Researcher: The target is an ATP-binding domain-containing protein from Bacillales, or possibly one domain of it, and the binder is a nanobody.

Target sequence: MRYEFEEIKKMIYGFLKSEFHSLGIICKTQVQAREVNQTIKNLSKDVYLLSFDSEEYHEGIIITSTHMAKGLEFDQVIVPFVDEPTYHTELDKSLLYIACTRAMHKFDLLYSGDRTLLLRSE

Starting nanobody: QVQLVESGGGVVQTGDSLMLSCTVSGHILDFPGVGWFRQTPRKQREFVAAILTREDLGIYGNSVKGRFTVSRDNAKNMVYLRMNSLKPEDTAVYFCAVPVSLGTVSSEPEAFSYWGQGTQVTVSS

Here is the predicted structure of the unmutated complex.
Amino acid sequence: MRYEFEEIKKMIYGFLKSEFHSLGIICKTQVQAREVNQTIKNLSKDVYLLSFDSEEYHEGIIITSTHMAKGLEFDQVIVPFVDEPTYHTELDKSLLYIACTRAMHKFDLLYSGDRTLLLRSE
Amino acid sequence: QVQLVESGGGVVQTGDSLMLSCTVSGHILDFPGVGWFRQTPRKQREFVAAILTREDLGIYGNSVKGRFTVSRDNAKNMVYLRMNSLKPEDTAVYFCAVPVSLGTVSSEPEAFSYWGQGTQVTVSS
């Protein structure tokens, strides 16, 4: 299990205890979104995967990709898998910006990699 | 140990511009981002803006979007917050901060481990 999934679970529990009504988990791709959905779908009855086949927006926890999230707004946004293989082109940076701007109140970017503390100096 | 020092605060009039600077010890690219927060008496720290250092990408709180711009100078290990069209509601102590835990850049002050001392910005009506 990726370390990011444990952080996502913690943030979901925080959201469920909060006054917020909508949480967007916005991945770069639908493949990543499906992976997140399979891992967390049982944490709450209000977890929904928004895909190309979806017809309606649901309140609660929405897992999707940046393209599907365009034009939507959430109280809280999580952007997982922020790493150089995923977000390295100028187009990818634009997608990252779009994902972050879906947040009305708070956001978290989860950077991936071998190091858990980016501020430590050797 | 990381040290941050803010500068550039002062007293200005409504509609003025002001630029704050944050000097970060070490290399700013060692941090995934640098955040700007502000605080008034009796209130929690409010997210203002963050720069994603490797991406050179600014992210803004709703109350300042369109008016404030964040930027960086890697050679000087500095981050800037340019504040345009200032309002009395922008009056606050402004802090810069860097995250430490788990490679997260966040709008929440709890995700930041190292903070500057703050610089006062006062906007007169």
């Amino acid at each position: 299990m990726r370390y990011e999934f444990e952080e996502i679970k913690k943030m979901i529990y925080g959201f469920l205890k909060s006054e917020f009504h909508s949480l967007g988990i916005i991945c770069k791709t639908q493949v990543q979104a499906r992976e997140v959905n399979q891992t967390i779908k049982n944490l709450s009855k209000d977890v929904y995967l928004l895909s190309f086949d979806s017809e309606e927006y649901h309140e609660g926890i929405i897992i999707t990709s940046t393209h599907m999230a365009k034009g939507l707004e959430f109280d809280q946004v999580i952007v997982p898998f922020v790493d150089e293989p995923t977000y390295h082109t100028e187009l990818d940076k634009s997608l990252l910006y779009i994902a972050c701007t879906r947040a009305m109140h708070k956001f978290d970017l989860l950077y991936s990699g071998d190091r858990t503390l980016l501020l430590r100096s050797e | 140990q990381v040290q941050l020092v803010e500068s550039g605060g002062g007293v200005v009039q409504t509609g003025d511009s002001l630029m704050l600077s944050c000097t970060v010890s070490g290399h700013i690219l060692d941090f995934p981002g640098v955040g700007w927060f502000r605080q008034t008496p009796r209130k929690q720290r409010e997210f203002v803006a963050a720069i994603l250092t490797r991406e050179d990408l600014g992210i803004y709180g709703n109350s300042v979007k369109g008016r404030f711009t964040v930027s960086r100078d890697n050679a000087k290990n500095m981050v800037y917050l340019r504040m345009n069209s200032l309002k009395p509601e922008d009056t606050a102590v402004y802090f810069c901060a860097v995250p430490v835990s788990l490679g997260t850049v966040s709008s929440e002050p709890e995700a930041f481990s190292y903070w500057g001392q703050g610089t006062q910005v006062t906007v007169s009506s």

Where is the site?

Modeller: It centres on a target strand, Lys106 to Leu110, with Tyr111 just beyond and helices alongside carrying Tyr3, Leu96, Tyr97 and Cys100. The nanobody approaches mainly with its CDR2 and CDR3 loops. All structures and binding effects here are computed, not measured. Numbering is sequential along each chain rather than an antibody scheme.

Researcher: Every swap is in the nanobody, and each mutant is compared with the working design, the best so far. What about isoleucine 59 to histidine? This CDR2 residue rests against target Cys100 and Phe107.

Modeller: That is predicted to be very harmful, leaving no reliable pose. A polar ring probably suits this greasy patch less well than isoleucine does.

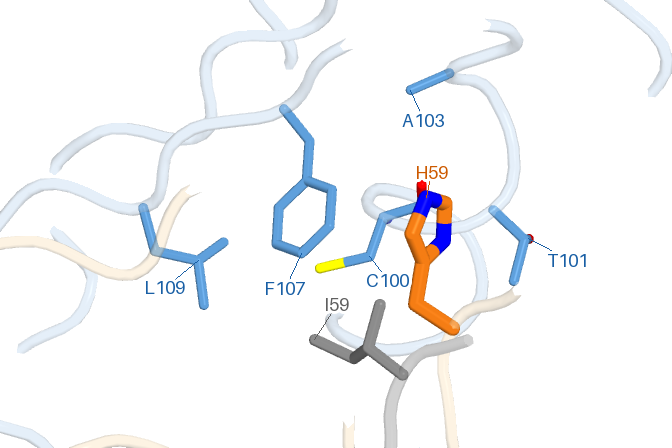
Isoleucine 59 to histidine near target Cys100 and Phe107, with the old side chain gray, the new one orange and target residues blue. The close-ups each come from a single predicted structure, whose polar contacts are dashed; the discussion ignores those that don't recur across predictions.

Researcher: And leucine 52 to phenylalanine, where CDR2 touches target Leu109?

Modeller: The swap is predicted to be strongly harmful, and the nanobody's placement becomes uncertain. Both residues are hydrophobic, so the ring's size or shape is the likely problem.

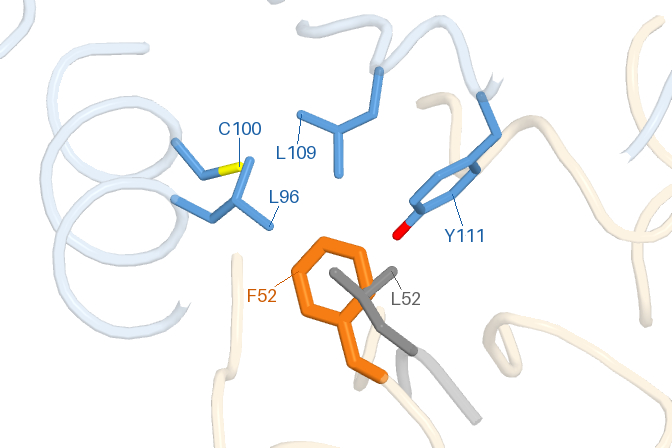
Leucine 52 to phenylalanine near target Leu96, Leu109 and Tyr111.

Researcher: In CDR3, Ser106 hydrogen-bonds to target Asp108 and the backbone of Phe107. What does serine 106 to valine do?

Modeller: It is predicted to be very harmful, with no convincing complex. Valine lacks the hydroxyl and puts a branched, nonpolar group beside an acid, which plausibly spoils this polar contact.

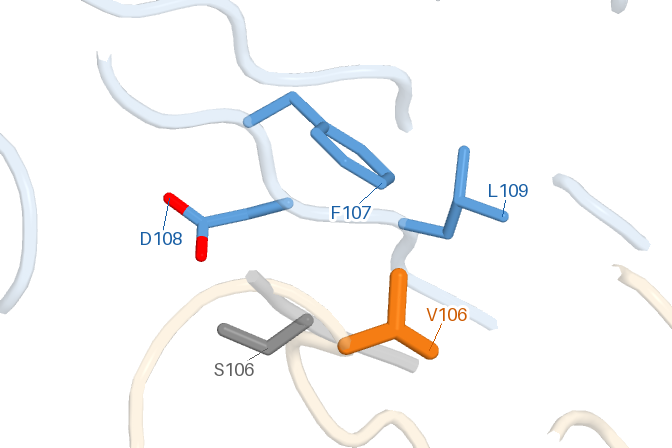
Serine 106 to valine beside target Phe107, Asp108 and Leu109.

Researcher: Suppose we combine proline 32 to serine, leucine 102 to isoleucine, serine 106 to leucine and tyrosine 114 to alanine. Pro32 in CDR1 meets target Tyr111 and Leu118. In CDR3, Leu102 meets target Tyr3 and Glu7, Ser106 bonds as before, and Tyr114 has no consistent contact.

Modeller: Together they are predicted to be severely harmful, and no pose is trustworthy. Losing the serine hydroxyl again is a suspect, but the swaps cannot be separated.

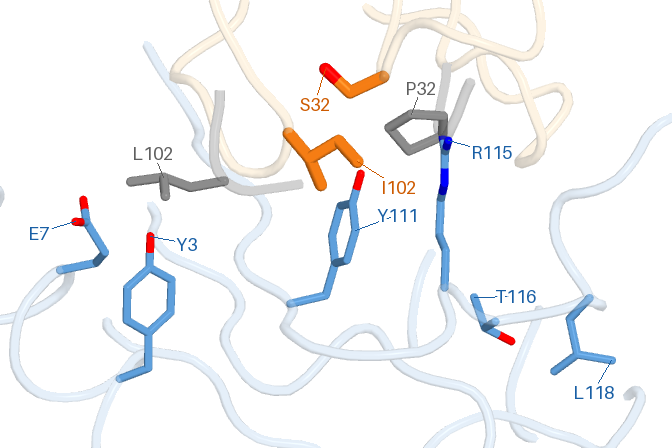
Leucine 102 to isoleucine and proline 32 to serine, with target Tyr3, Glu7, Tyr111 and Leu118.

Researcher: How about arginine 54 to aspartate? That CDR2 arginine only grazes target Lys93.

Modeller: This is predicted to be very harmful, with no dependable placement. So faint a contact does not explain it, though reversing the charge might disturb the loop.

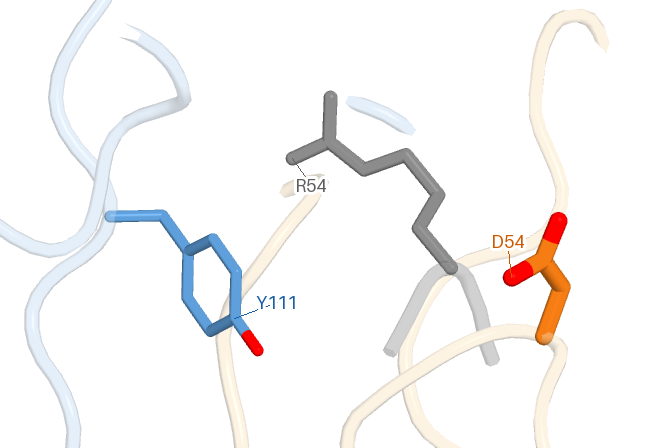
Arginine 54 to aspartate near target Tyr111, with the mutant laid onto the earlier pose.

Researcher: Gly58, also in CDR2, just brushes target Tyr97. What about glycine 58 to threonine?

Modeller: It is predicted to be harmful. The threonine finds no lasting contact, and the pose shifts. Nanobody Ile59 and Lys65 gain contacts with target Leu109 and Tyr97, while Glu55, Leu57 and Val105 lose theirs with target Lys93, Tyr97 and Leu109, respectively. The loop may need glycine's flexibility to seat itself.

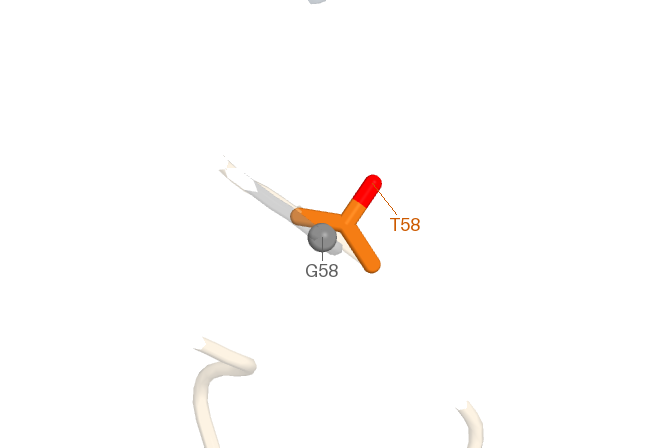
Glycine 58 to threonine, with the old binder laid onto the new pose and no target residue close enough to draw.

Researcher: Consider aspartate 30 to glycine, valine 100 to isoleucine, glycine 103 to lysine and serine 107 to leucine together. Asp30 skims target Leu118 and Leu119, and Val100 skims Leu118. Gly103 and Ser107 pair their backbones with target Tyr111 and Phe107, respectively.

Modeller: The set is predicted to be highly harmful and gives no credible pose. Two swaps fall where CDR3 pairs with the target backbone, which may matter, but neither is isolated here.

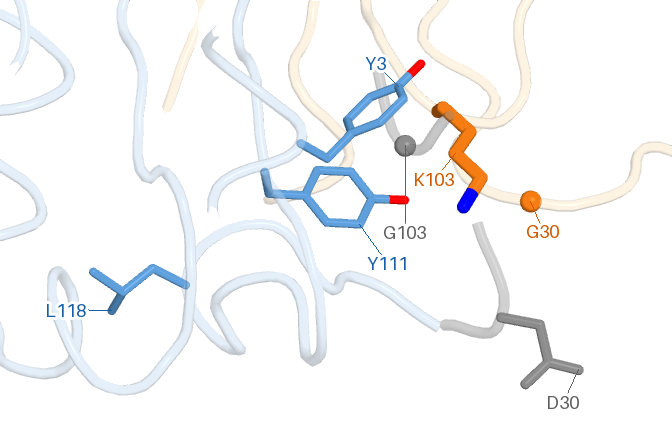
Glycine 103 to lysine and aspartate 30 to glycine, with target Tyr3, Tyr111 and Leu118.

Researcher: Leu57 in CDR2 lies against target Leu96 and Tyr97. What happens with leucine 57 to glycine?

Modeller: Removing that side chain is predicted to be very harmful, and the docking becomes unreliable. The leucine probably supplies a well-fitted hydrophobic contact with the helix.

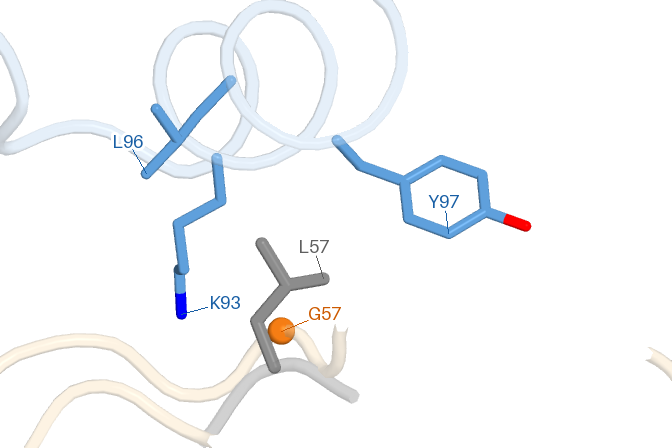
Leucine 57 to glycine beside target Lys93, Leu96 and Tyr97.

Researcher: And phenylalanine 31 to methionine, at a CDR1 position in marginal contact with target Leu119?

Modeller: That is predicted to be harmless, with no real gain either. Methionine makes no regular contact, so the position seems peripheral. The working design keeps phenylalanine.

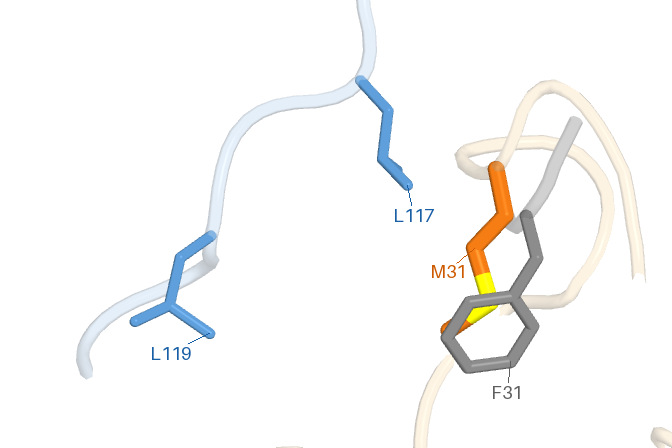
Phenylalanine 31 to methionine near target Leu117 and Leu119.

Researcher: What about valine 98 to isoleucine? This CDR3 valine has no persistent target contact.

Modeller: The mutant comes out about level, so the swap is predicted to be harmless. Isoleucine does not engage the target either, and it is not kept.

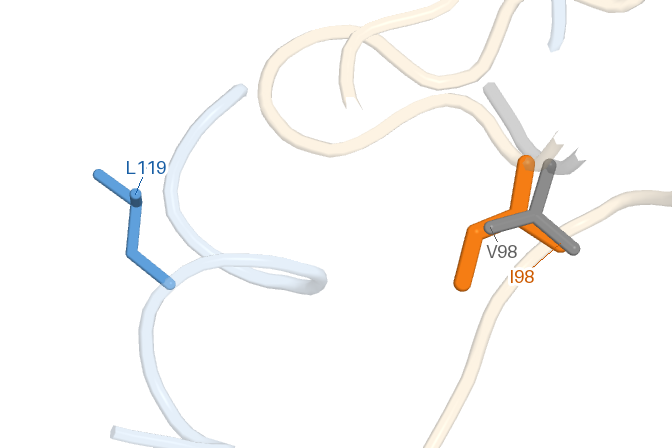
Valine 98 to isoleucine, with target Leu119.

Researcher: Take serine 107 to alanine. The serine leans on target Phe107 and hydrogen-bonds to its backbone through both main chain and side chain.

Modeller: Small as it is, the swap is predicted to be very harmful, leaving the pose unresolved. Alanine can still offer its backbone, so the missing polar side chain is the likely cause.

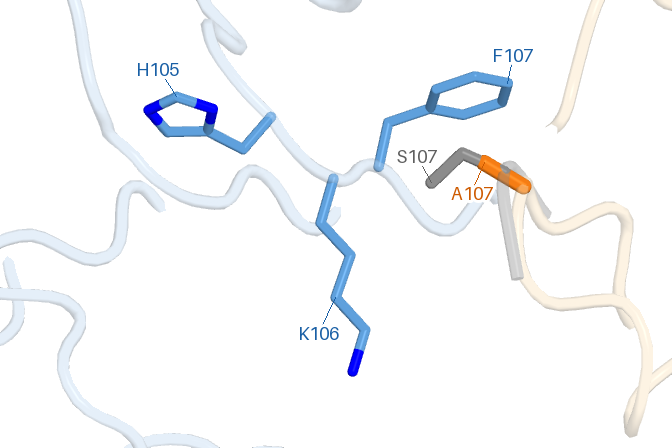
Serine 107 to alanine beside target His105, Lys106 and Phe107.

Researcher: Now combine glutamate 55 to arginine, leucine 102 to tyrosine, glycine 103 to lysine and serine 106 to histidine. Glu55 in CDR2 touches target Lys93 and Leu96 and hydrogen-bonds to Tyr111. The others meet target Tyr3 and Glu7, the Tyr111 backbone, and Phe107 and Asp108, respectively.

Modeller: This mutant is predicted to be strongly harmful, with no settled arrangement. Arginine could repel target Lys93, or histidine could crowd the serine's spot, but the blame cannot be assigned.

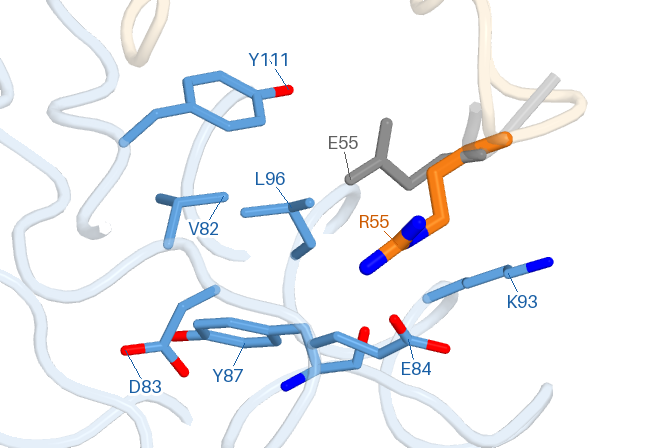
Glutamate 55 to arginine near target Tyr87, Lys93, Leu96 and Tyr111, with the mutant laid onto the earlier pose.

Researcher: What does glycine 103 to tyrosine do? The glycine's contact is its backbone bond with target Tyr111.

Modeller: It is predicted to be helpful and enters the working design. The backbone bond survives, and the tyrosine reaches target Arg115. Nanobody Arg54 gains a bond to the target Leu118 backbone and Ile59 meets target Tyr97, though Ser106 loses its bond to the target Phe107 backbone. The ring probably adds contact surface without breaking the pairing.

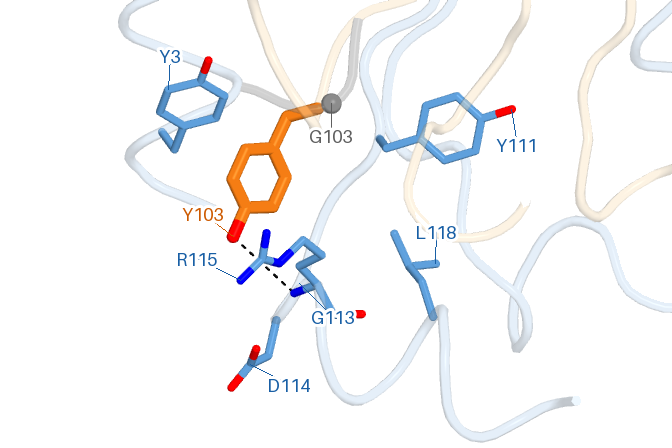
Glycine 103 to tyrosine among target Tyr3, Tyr111, Gly113 and Arg115.

Researcher: Next door, Thr104 touches target Leu110. How about threonine 104 to valine?

Modeller: Valine is predicted to be helpful and is carried forward with Tyr103. It contacts target Met11 instead, while nanobody Leu29 loses touch with target Glu122. Exchanging a hydroxyl for a methyl keeps the shape and likely suits these hydrophobic neighbours better.

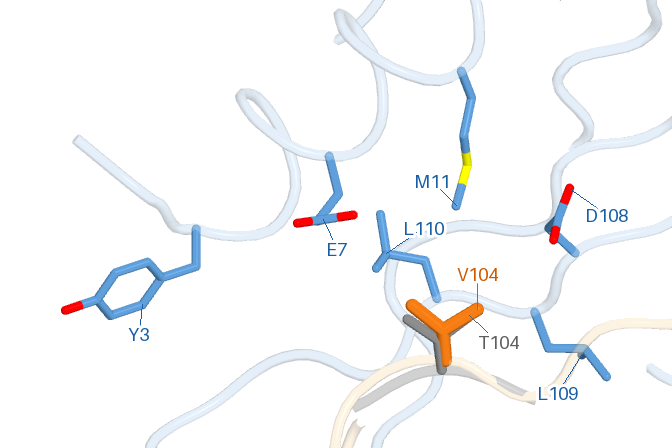
Threonine 104 to valine near target Glu7, Met11 and Leu110.

Researcher: In this working design, Leu57 touches target Lys93, Leu96 and Tyr97. What about leucine 57 to tyrosine?

Modeller: That is predicted to be very harmful. The tyrosine contacts target Tyr87, Lys93 and Leu96 and bonds to the backbones of Tyr87 and His88, but leaves Tyr97. Nanobody Glu55 trades its bond with target Lys93 for one with Glu84, and Val105 loses side-chain contact with target Leu109. The larger ring may displace its neighbours, so extra bonds need not mean a better fit.

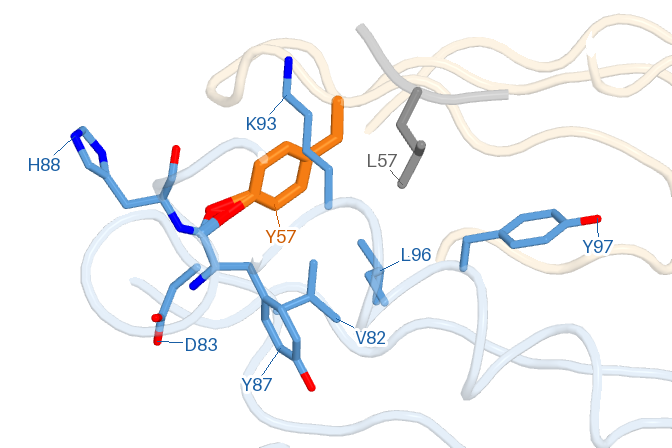
Leucine 57 to tyrosine among target Tyr87, His88, Lys93, Leu96 and Tyr97.

Researcher: And leucine 52 to lysine, at the contact with target Leu109?

Modeller: Lysine is predicted to be severely harmful, and no clear pose emerges. It probably buries a charge in a hydrophobic spot. Taken with phenylalanine, this suggests that both shape and polarity matter here.

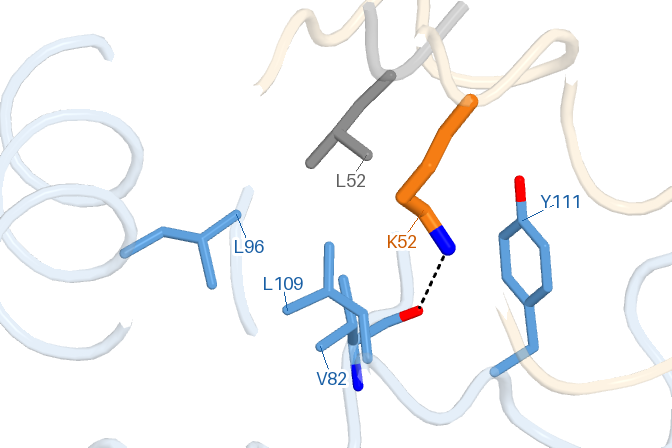
Leucine 52 to lysine near target Val82, Leu96, Leu109 and Tyr111.

Researcher: Consider leucine 52 to isoleucine, glutamate 55 to glutamine, tyrosine 103 to asparagine and valine 104 to methionine. At present these touch target Leu109, Lys93 and Tyr111, Tyr111 and Arg115, and Met11, respectively.

Modeller: The combination is predicted to be harmful. Ile52 keeps target Leu109, and Gln55 bonds to the target Val82 and Tyr87 backbones but loses Tyr111. Asn103 retains the backbone pairing and meets target Tyr3 instead of Arg115, while Met104 moves to target Leu110. Undoing the two helpful swaps may be the cost, though none is isolated.

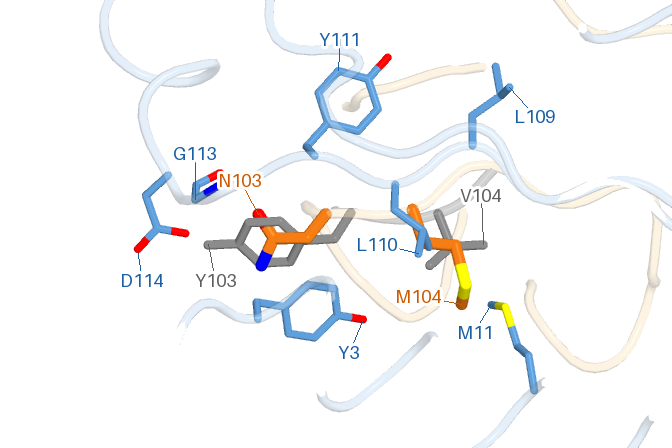
Tyrosine 103 to asparagine and valine 104 to methionine, with target Tyr3, Met11, Leu110 and Tyr111.

Researcher: What about glutamate 55 to tyrosine, leucine 102 to lysine, valine 104 to isoleucine and serine 107 to asparagine? Glu55 bonds with target Lys93 and Tyr111, Leu102's backbone with target Arg115, Val104 touches target Met11, and Ser107 bonds with target Phe107.

Modeller: These are predicted to be helpful together, and all are kept. Tyr55 nestles among target Val82, Tyr87, Lys93, Leu96 and Tyr111 and bonds to the Asp83 and Tyr87 backbones. Ile104 touches target Glu7 and Met11, Asn107 bonds to the target His105 and Phe107 backbones, and Lys102 has no stable partner. Nanobody Pro32 gains a bond to target Tyr111, while Val105 loses side-chain contact with target Leu109. Filling the pocket around Tyr55 is a plausible reason, but no single swap can take the credit.

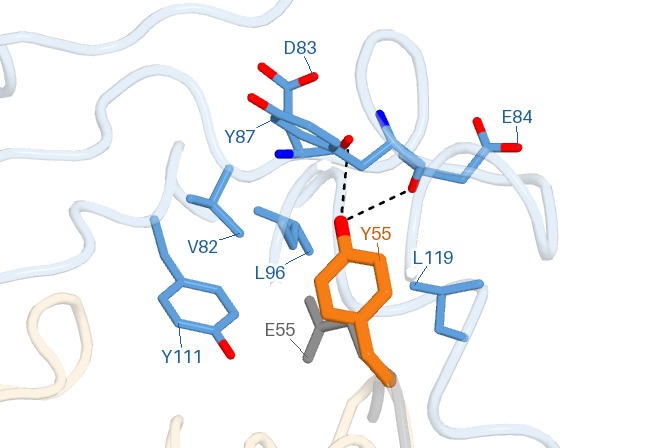
Glutamate 55 to tyrosine among target Val82, Asp83, Tyr87, Leu96 and Tyr111.

Researcher: Which design is best overall?

Modeller: That last mutant, which differs from the start by Tyr55, Lys102, Tyr103, Ile104 and Asn107. It is predicted to bind far better than the starting nanobody, with a confidently modelled interface.

Final nanobody: QVQLVESGGGVVQTGDSLMLSCTVSGHILDFPGVGWFRQTPRKQREFVAAILTRYDLGIYGNSVKGRFTVSRDNAKNMVYLRMNSLKPEDTAVYFCAVPVSKYIVSNEPEAFSYWGQGTQVTVSS

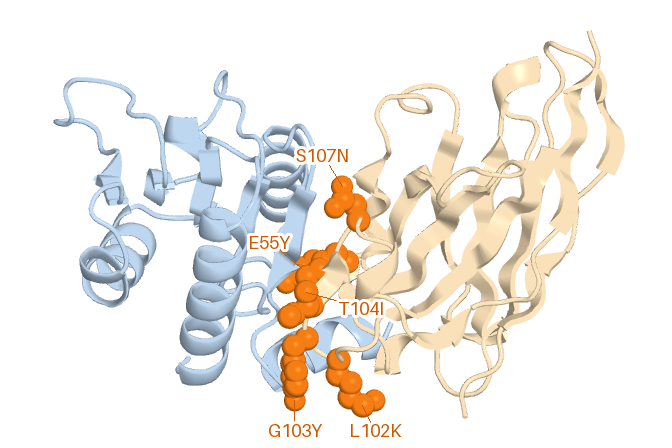
The whole final complex, with the target pale blue, the binder pale orange and the side chains that differ from the start as orange spheres.

Researcher: So what does this target want from a binder?

Modeller: The predictions favor a CDR3 running along the target strand, with nanobody positions 103 and 105 pairing their backbones with target Tyr111 and Leu109. They favor tyrosine at 103, a branched hydrophobic residue at 104 facing target Met11, serine at 106 for target Asp108, and a small hydrogen-bonding side chain at 107.

In CDR2, they favor aliphatic residues at 52, 57 and 59 against target Leu109, Leu96, Cys100 and Phe107, along with Arg54 and Gly58. Tyrosine at 55 fits well, though its support comes only from a combined mutant. Conservative swaps at 31 and 98 make little predicted difference.

The changes to avoid are rings at 52, 57 or 59, lysine at 52, aspartate at 54, removal of the side chain at 57, threonine at 58, and nonpolar replacements at 106 or 107.